Designing a minibinder against an Oscillospiraceae ubiquitin-like domain

This site on a ubiquitin-like domain-containing protein from Oscillospiraceae mixes oily side chains, charges and exposed backbone. A binder must cover the oily parts without stranding polar groups away from water. Every structure and binding outcome here is computed, and none is measured.

Target: MVISMKKISVAVTVPALGNIYDFIVPDSLSVAHVQQLMARILCSEYGVQQGAEELSLFDKADGTVLRQECSFRQLGITDGAQLVLM

Starting binder, 94 residues: GVKVEIKIEIWEAPKGNLVALVTIRIEVVTDDEEIKKKIKELLEEKAEELEKILKEEGFEIKAVKIIPLPMKRDGKPIFNPGLYIMAVKEKEKN

Modelled complex:
């Protein structure tokens, strides 16, 4: 069985760091999993400490929070999407 | 010291609605839990004030978060809390 792994680029505004970061992620991963990966990358590369309150991803287009149990594919998030992590 | 940064970003989304992201970041060198508590209380009060202002301007509040993102530097006890508000104002058609 061949499983197609599609990756999309998302632009993530992180207001705690005052910047926008580009991430390339498989669109089949859950939002919760992507948030963990983003948090780990931000910690290792930008000095963000873990142990703070859990962050959420928001769709920049309408300010709605992305459901953590859904994948980007299930939510219809496509390449070039603009998000906020806060 | 105390350092305070305030940023207000407003953009027009593809559907024509306005989206606002308000950011207040505070940086203070302290490990005093009473001082940290007072700073969090101040941010909570400021959040209520900012929510009122945004609502008066026609925005609907989507999220209000107070999140400490502590960054340790040179062994100093830095407390770095932030207030983040996401709000949306629909273009004049309901």
């Amino acid at each position: 069985m061949v499983i197609s792994m599609k990756k999309i680029s998302v632009a993530v505004t992180v207001p705690a760091l005052g910047n926008i970061y580009d991430f390339i992620v498989p669109d089949s991963l859950s939002v919760a999993h992507v948030q963990q990966l983003m948090a780990r990358i931000l910690c290792s590369e930008y000095g963000v400490q873990q142990g703070a309150e859990e962050l959420s991803l928001f769709d920049k287009a309408d300010g709605t929070v992305l459901r953590q149990e859904c994948s980007f594919r299930q939510l219809g998030i496509t390449d070039g999407a603009q998000l906020v992590l806060m | 010291g105390v350092k305070v940064e305030i940023k207000i970003e407003i953009w027009e989304a593809p559907k024509g609605n306005l989206v606002a992201l308000v950011t207040i970041r505070i940086e203070v060198v302290t490990d005093d839990e009473e001082i940290k508590k007072k700073i969090k209380e101040l941010l909570e009060e400021k959040a209520e004030e900012l929510e009122k202002i945004l609502k008066e301007e026609g925005f609907e509040i989507k999220a209000v978060k107070i999140i400490p993102l502590p960054m340790k530097r040179d062994g100093k006890p830095i407390f770095n809390p932030g207030l983040y508000i996401m709000a949306v104002k629909e273009k004049e058609k309901n």

Swaps always alter the binder, and each variant builds on the running best.

1. Would N17V/I66V/L69F help or hurt the predicted interaction? Leu69, in strand 3, rests on target Ala16 and Ala52; the other two have no steady contact. Result: Neither, really, so the start stays. Phe69 meets target Ala16, Leu17 and Val48, and Val17 grazes Ala61 and Asp62. The oily patch seems to tolerate a ring.

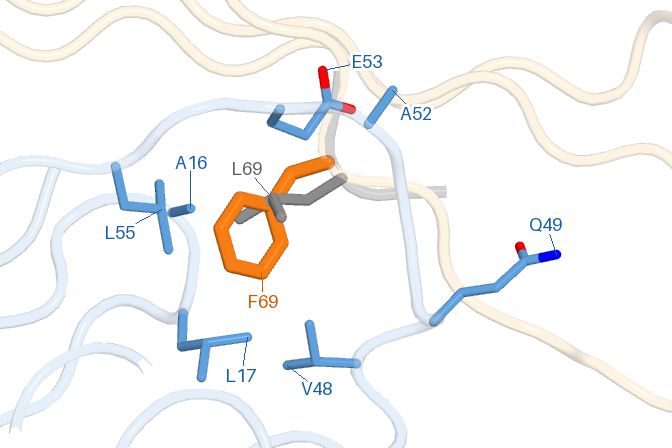
L69F near target Ala16, Leu17 and Val48, with the old side chain gray, the new orange and the target blue. The close-ups each come from a single predicted structure, whose polar contacts are dashed; the text goes by what most predictions agree on, which may be fewer bonds.

2. How does L21P/R25I/L69I affect predicted binding? In strand 2, Leu21 touches target Pro15 and Arg25 hydrogen-bonds to the Ala16 backbone; Leu69 lies against Ala16 and Ala52. Result: Negatively, most likely. No reliable docking emerges. Isoleucine cannot make arginine's bond and proline may disturb the strand, but neither effect is isolated.

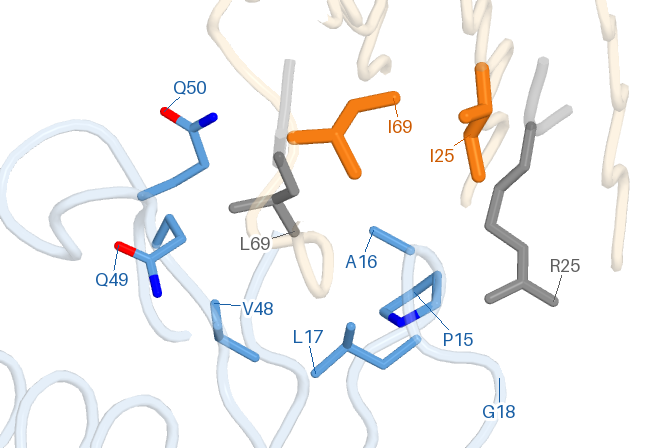
L69I and R25I near target Pro15, Ala16 and Val48.

3. Does P14E/L21Y/I85L compromise modelled recognition? Loop residue Pro14 touches target Ala61, Leu21 touches Pro15, and Ile85 grazes Met86. Result: Yes, severely. The binder's placement becomes uncertain, leaving no contacts to explain why.

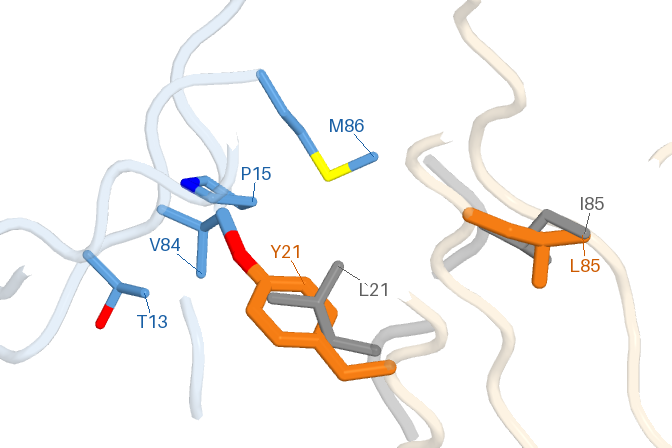
L21Y and I85L near target Thr13, Pro15, Val84 and Met86.

4. Is A13S/P81A predicted to improve on the running best? Ala13, in strand 1, skims target Ala61; Pro81, in strand 4, has no steady partner. Result: Yes, greatly, and both swaps carry forward. Their own contacts are unchanged, but binder Arg25 bonds to the target's Pro15 backbone, Leu69 reaches Gly51 and Pro70 reaches Gln50, while Leu21 slips off Pro15. Removing a proline may let the sheet settle, though either swap could be responsible.

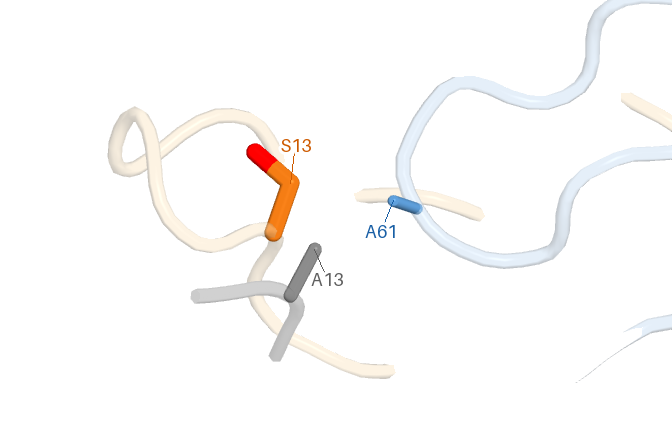
A13S beside target Ala61.

5. Would P70L likely loosen the binder's hold? Pro70, in strand 3, pairs its backbone with target Gln49 and leans on Gln50. Result: Unlikely; the predicted hold tightens, and the swap is kept. Leu70 pairs with both glutamines' backbones, probably because leucine supplies the amide hydrogen that proline lacks. Binder Ile67 also gains target Glu54, while Met71 loses Tyr46.

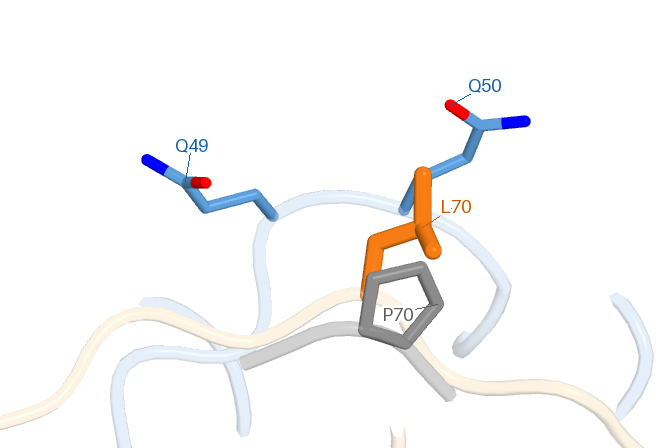
P70L beside target Gln49 and Gln50.

6. Is L21M/Y84M a better binder than the running best? Leu21 now only brushes the target, while Tyr84, in strand 4, covers its Pro15, Ala16 and Met86. Result: No, it is predicted to be poorer. Met21 reaches target Val84, and Met84 shifts to Phe58 and Met86. Binder Arg25 and Asn80 lose their bonds to the target's Ala16 backbone, suggesting that the ring helps seat this loop.

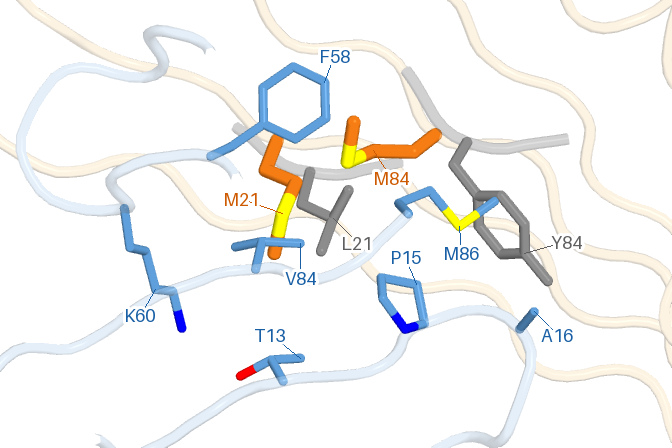
Y84M and L21M near target Pro15, Ala16, Phe58 and Val84.

7. Would V22I/E51Q/V64A help or hurt? These positions, in strand 2, the helix and strand 3, have no steady target contact. Result: Neither, by prediction, and the running best stands. The replacements also stay clear, which probably explains the tie, although binder Lys65 loses its bond to target Ser56.

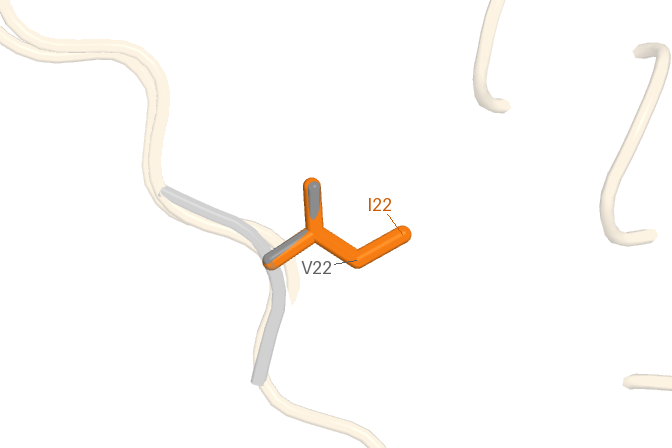
V22I, with no target residue close enough to draw.

8. What is the expected impact of E5W/L21I/M71F? Glu5 grazes target Pro15, Leu21 makes only glancing contacts, and Met71, in strand 3, sits on Val48. Result: Strongly negative. Trp5 finds no steady partner, Ile21 meets target Lys60 and Val84, and Phe71 keeps Val48. Binder Glu9 even gains a salt bridge to Lys60, so the contacts leave the drop unexplained.

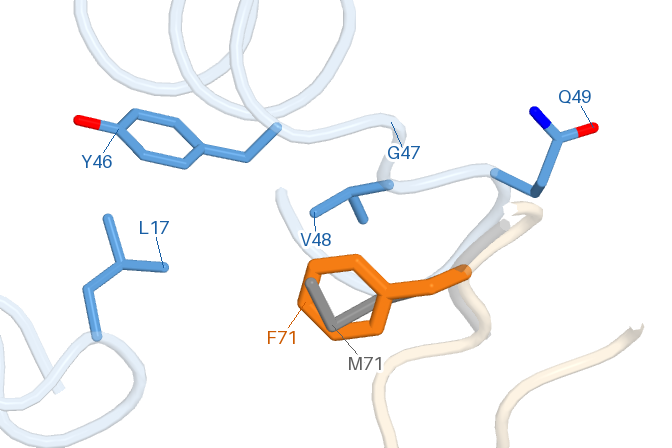
M71F near target Tyr46, Gly47 and Val48.

9. Does K62I/L69Q compromise recognition? Lys62 skims the target's Asp62–Thr64 loop, and Leu69 now lies on Val48 and Gly51. Result: Yes, badly, in the prediction. Ile62 hardly engages; Gln69 keeps target Val48 and hydrogen-bonds to Gln50, but binder Arg25 loses its Ala16 bond. A polar amide may suit this oily patch poorly.

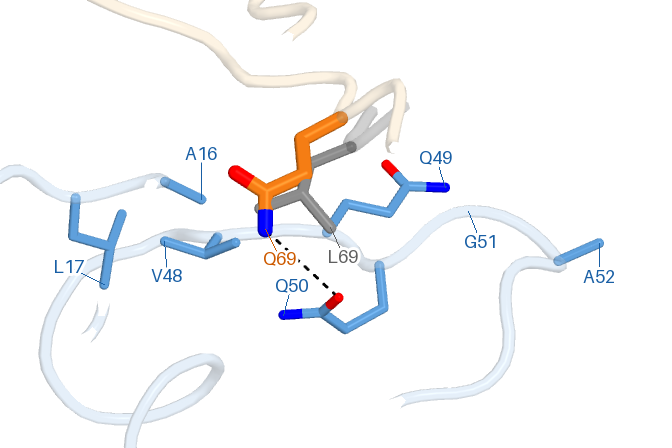
L69Q near target Val48, Gln50 and Gly51.

10. Is T23V/N80D predicted to be an improvement? Thr23 brushes target Pro15, and Asn80, in strand 4, hydrogen-bonds to the Ala16 backbone. Result: No, a large step backward. Val23 presses closer to Pro15, but Asp80 loses the bond. Unlike asparagine, charged aspartate cannot donate a side-chain hydrogen bond, which may matter here.

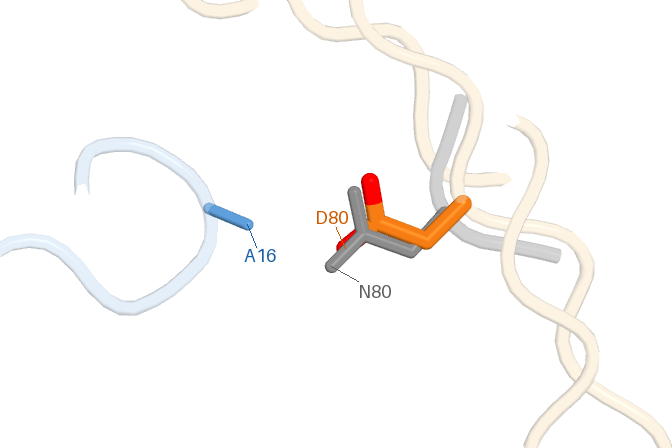
N80D beside target Ala16.

11. Would W11E/I67E likely weaken the hold? Trp11, in strand 1, lies along target Lys60 and bonds to its backbone; Ile67, in strand 3, contacts Glu54 and Leu55. Result: Yes, a much weaker hold is predicted. Glu11 forms a salt bridge with Lys60, but Glu67 largely withdraws, and binder Lys65 loses its bonds to target Glu54 and Ser56. Repulsion from Glu54 plausibly contributes.

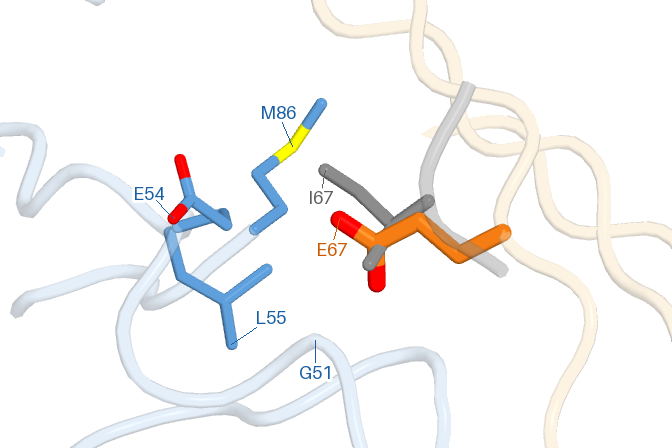
I67E near target Glu54, Leu55 and Met86.

12. Does A63V/K65M bind better than the running best? In strand 3, both residues touch target Phe58, and Lys65 hydrogen-bonds to Ser56 and the Glu54 and Met86 backbones. Result: No, predicted binding is far poorer. Both replacements contact target Phe58 and Met86, but methionine makes none of those bonds, and binder Met86 loses Phe58. Extra hydrocarbon apparently cannot replace the polar anchor.

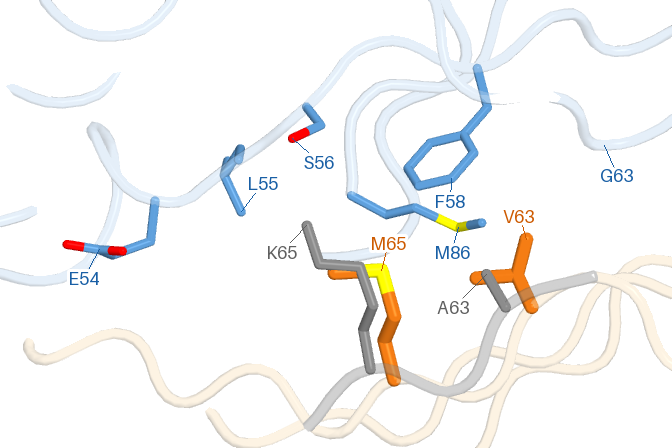
K65M and A63V near target Glu54, Ser56, Phe58 and Met86.

13. Would W11Q/L70S/M71W help or hurt predicted binding? Trp11 holds target Lys60, Leu70 pairs with Gln49 and Gln50, and Met71 touches Val48. Result: Hurt, considerably. Gln11 loses the backbone bond, Ser70 keeps its pairing but no longer nestles against Gln50, and Trp71 spreads onto target Gly47. Binder Lys72 loses its pairing with Gly47, perhaps displaced by the bulky ring.

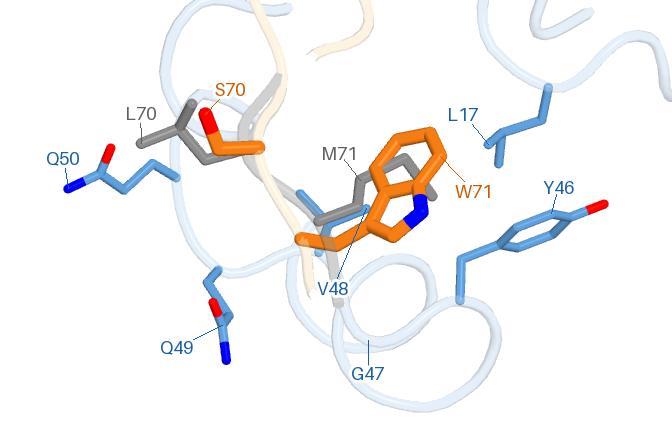
L70S and M71W near target Gly47, Val48, Gln49 and Gln50.

14. How would S13L/L69K affect modelled binding? Ser13 grazes target Ala61, and Leu69 covers Val48 and Gly51. Result: Very negatively, most likely. The complex has no dependable arrangement. Burying a charge at 69 could be costly, though Leu13 may share the blame.

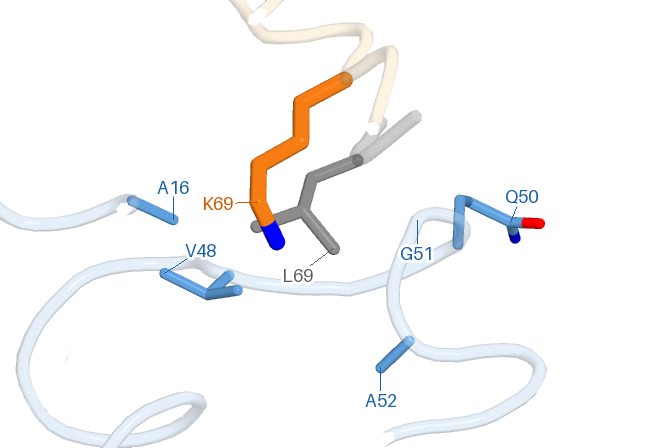
L69K near target Ala16, Val48 and Gly51.

15. Does V19N/R25Y/N80Y compromise predicted recognition? Val19, in strand 2, skims the target's Lys60 loop, while Arg25 and Asn80 bond to its Ala16 backbone. Result: Yes, heavily. Asn19 bonds to the target's Lys60 and Ala61 backbones and Tyr80 still bonds to Ala16, but Tyr25 disengages and binder Tyr84 loses Ala16. The new bonds seemingly cannot offset these losses.

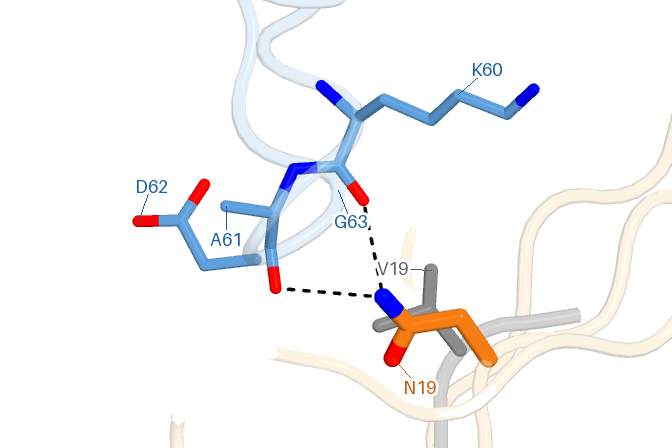
V19N beside target Lys60, Ala61, Asp62 and Gly63.

16. Is K62E/N80Y/Y84M expected to improve on the running best? Lys62 lies near target Asp62, Asn80 bonds to Ala16, and Tyr84 covers Pro15, Ala16 and Met86. Result: No, it falls far behind. Met84 keeps those partners and Glu62 grazes target Gly63, but Tyr80 and Arg25 lack the Ala16 bonds. As in variant 6, a loosened loop contact may be the cost.

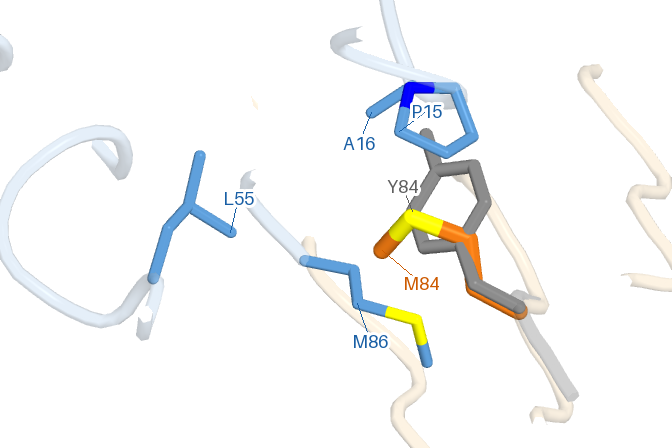
Y84M near target Pro15, Ala16, Leu55 and Met86.

17. Would G1N/L18K/E48K likely compromise the hold? These positions, at the chain's start, in strand 2 and in the helix, have no steady target contact. Result: Unlikely; the predicted hold tightens, and all three are kept. None engages the target, yet binder Ile67 gains target Met86 and Val88 gains Asp62. The cause is unclear and presumably indirect.

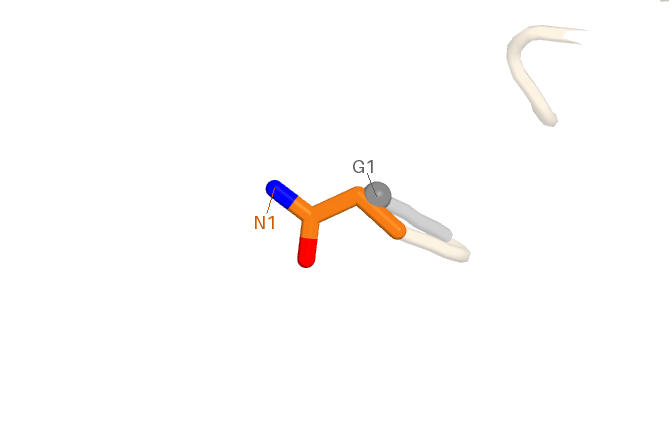
G1N, with no target residue close enough to draw.

Variant 17 is the best overall. It carries G1N/A13S/L18K/E48K/P70L/P81A and is predicted to bind far better than the start, with a confidently modelled interface.

Final binder: NVKVEIKIEIWESPKGNKVALVTIRIEVVTDDEEIKKKIKELLEEKAKELEKILKEEGFEIKAVKIIPLLMKRDGKPIFNAGLYIMAVKEKEKN

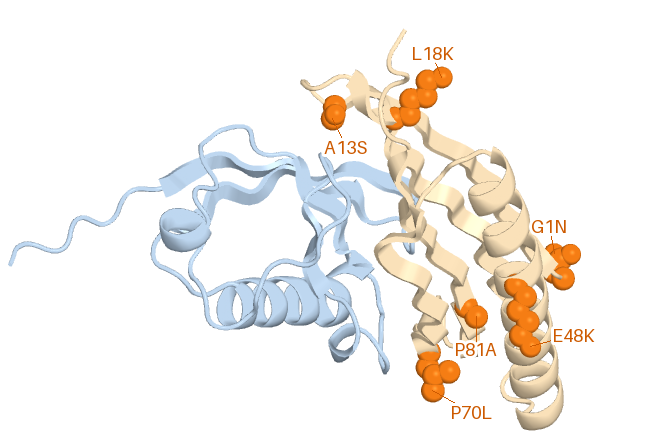
The final complex, with the target pale blue, the binder pale orange and side chains changed from the start as orange spheres.

The predictions favor a binder whose strand 3 pairs its backbone with the target's Gly47–Gln50 loop, through Leu70 and Lys72. Position 70 does better with leucine than proline, the only swap tested alone. Nonpolar Ile67, Leu69 and Met71 cover target Leu55, Met86 and Val48, while Lys65 supplies hydrogen bonds to the target's Glu54 and Met86 backbones. Small Ala63 and binder Met86 meet target Phe58, Trp11 holds target Lys60, and Arg25, Asn80 and Tyr84 surround the target's Pro15–Ala16 loop.

The predictions disfavor polar or charged side chains at 67 and 69, aromatic rings at 71, and replacing Trp11, Arg25, Lys65, Asn80 or Tyr84, although each warning comes from combined swaps. An added salt bridge or hydrogen bond is no guarantee of better predicted binding when existing contacts are lost.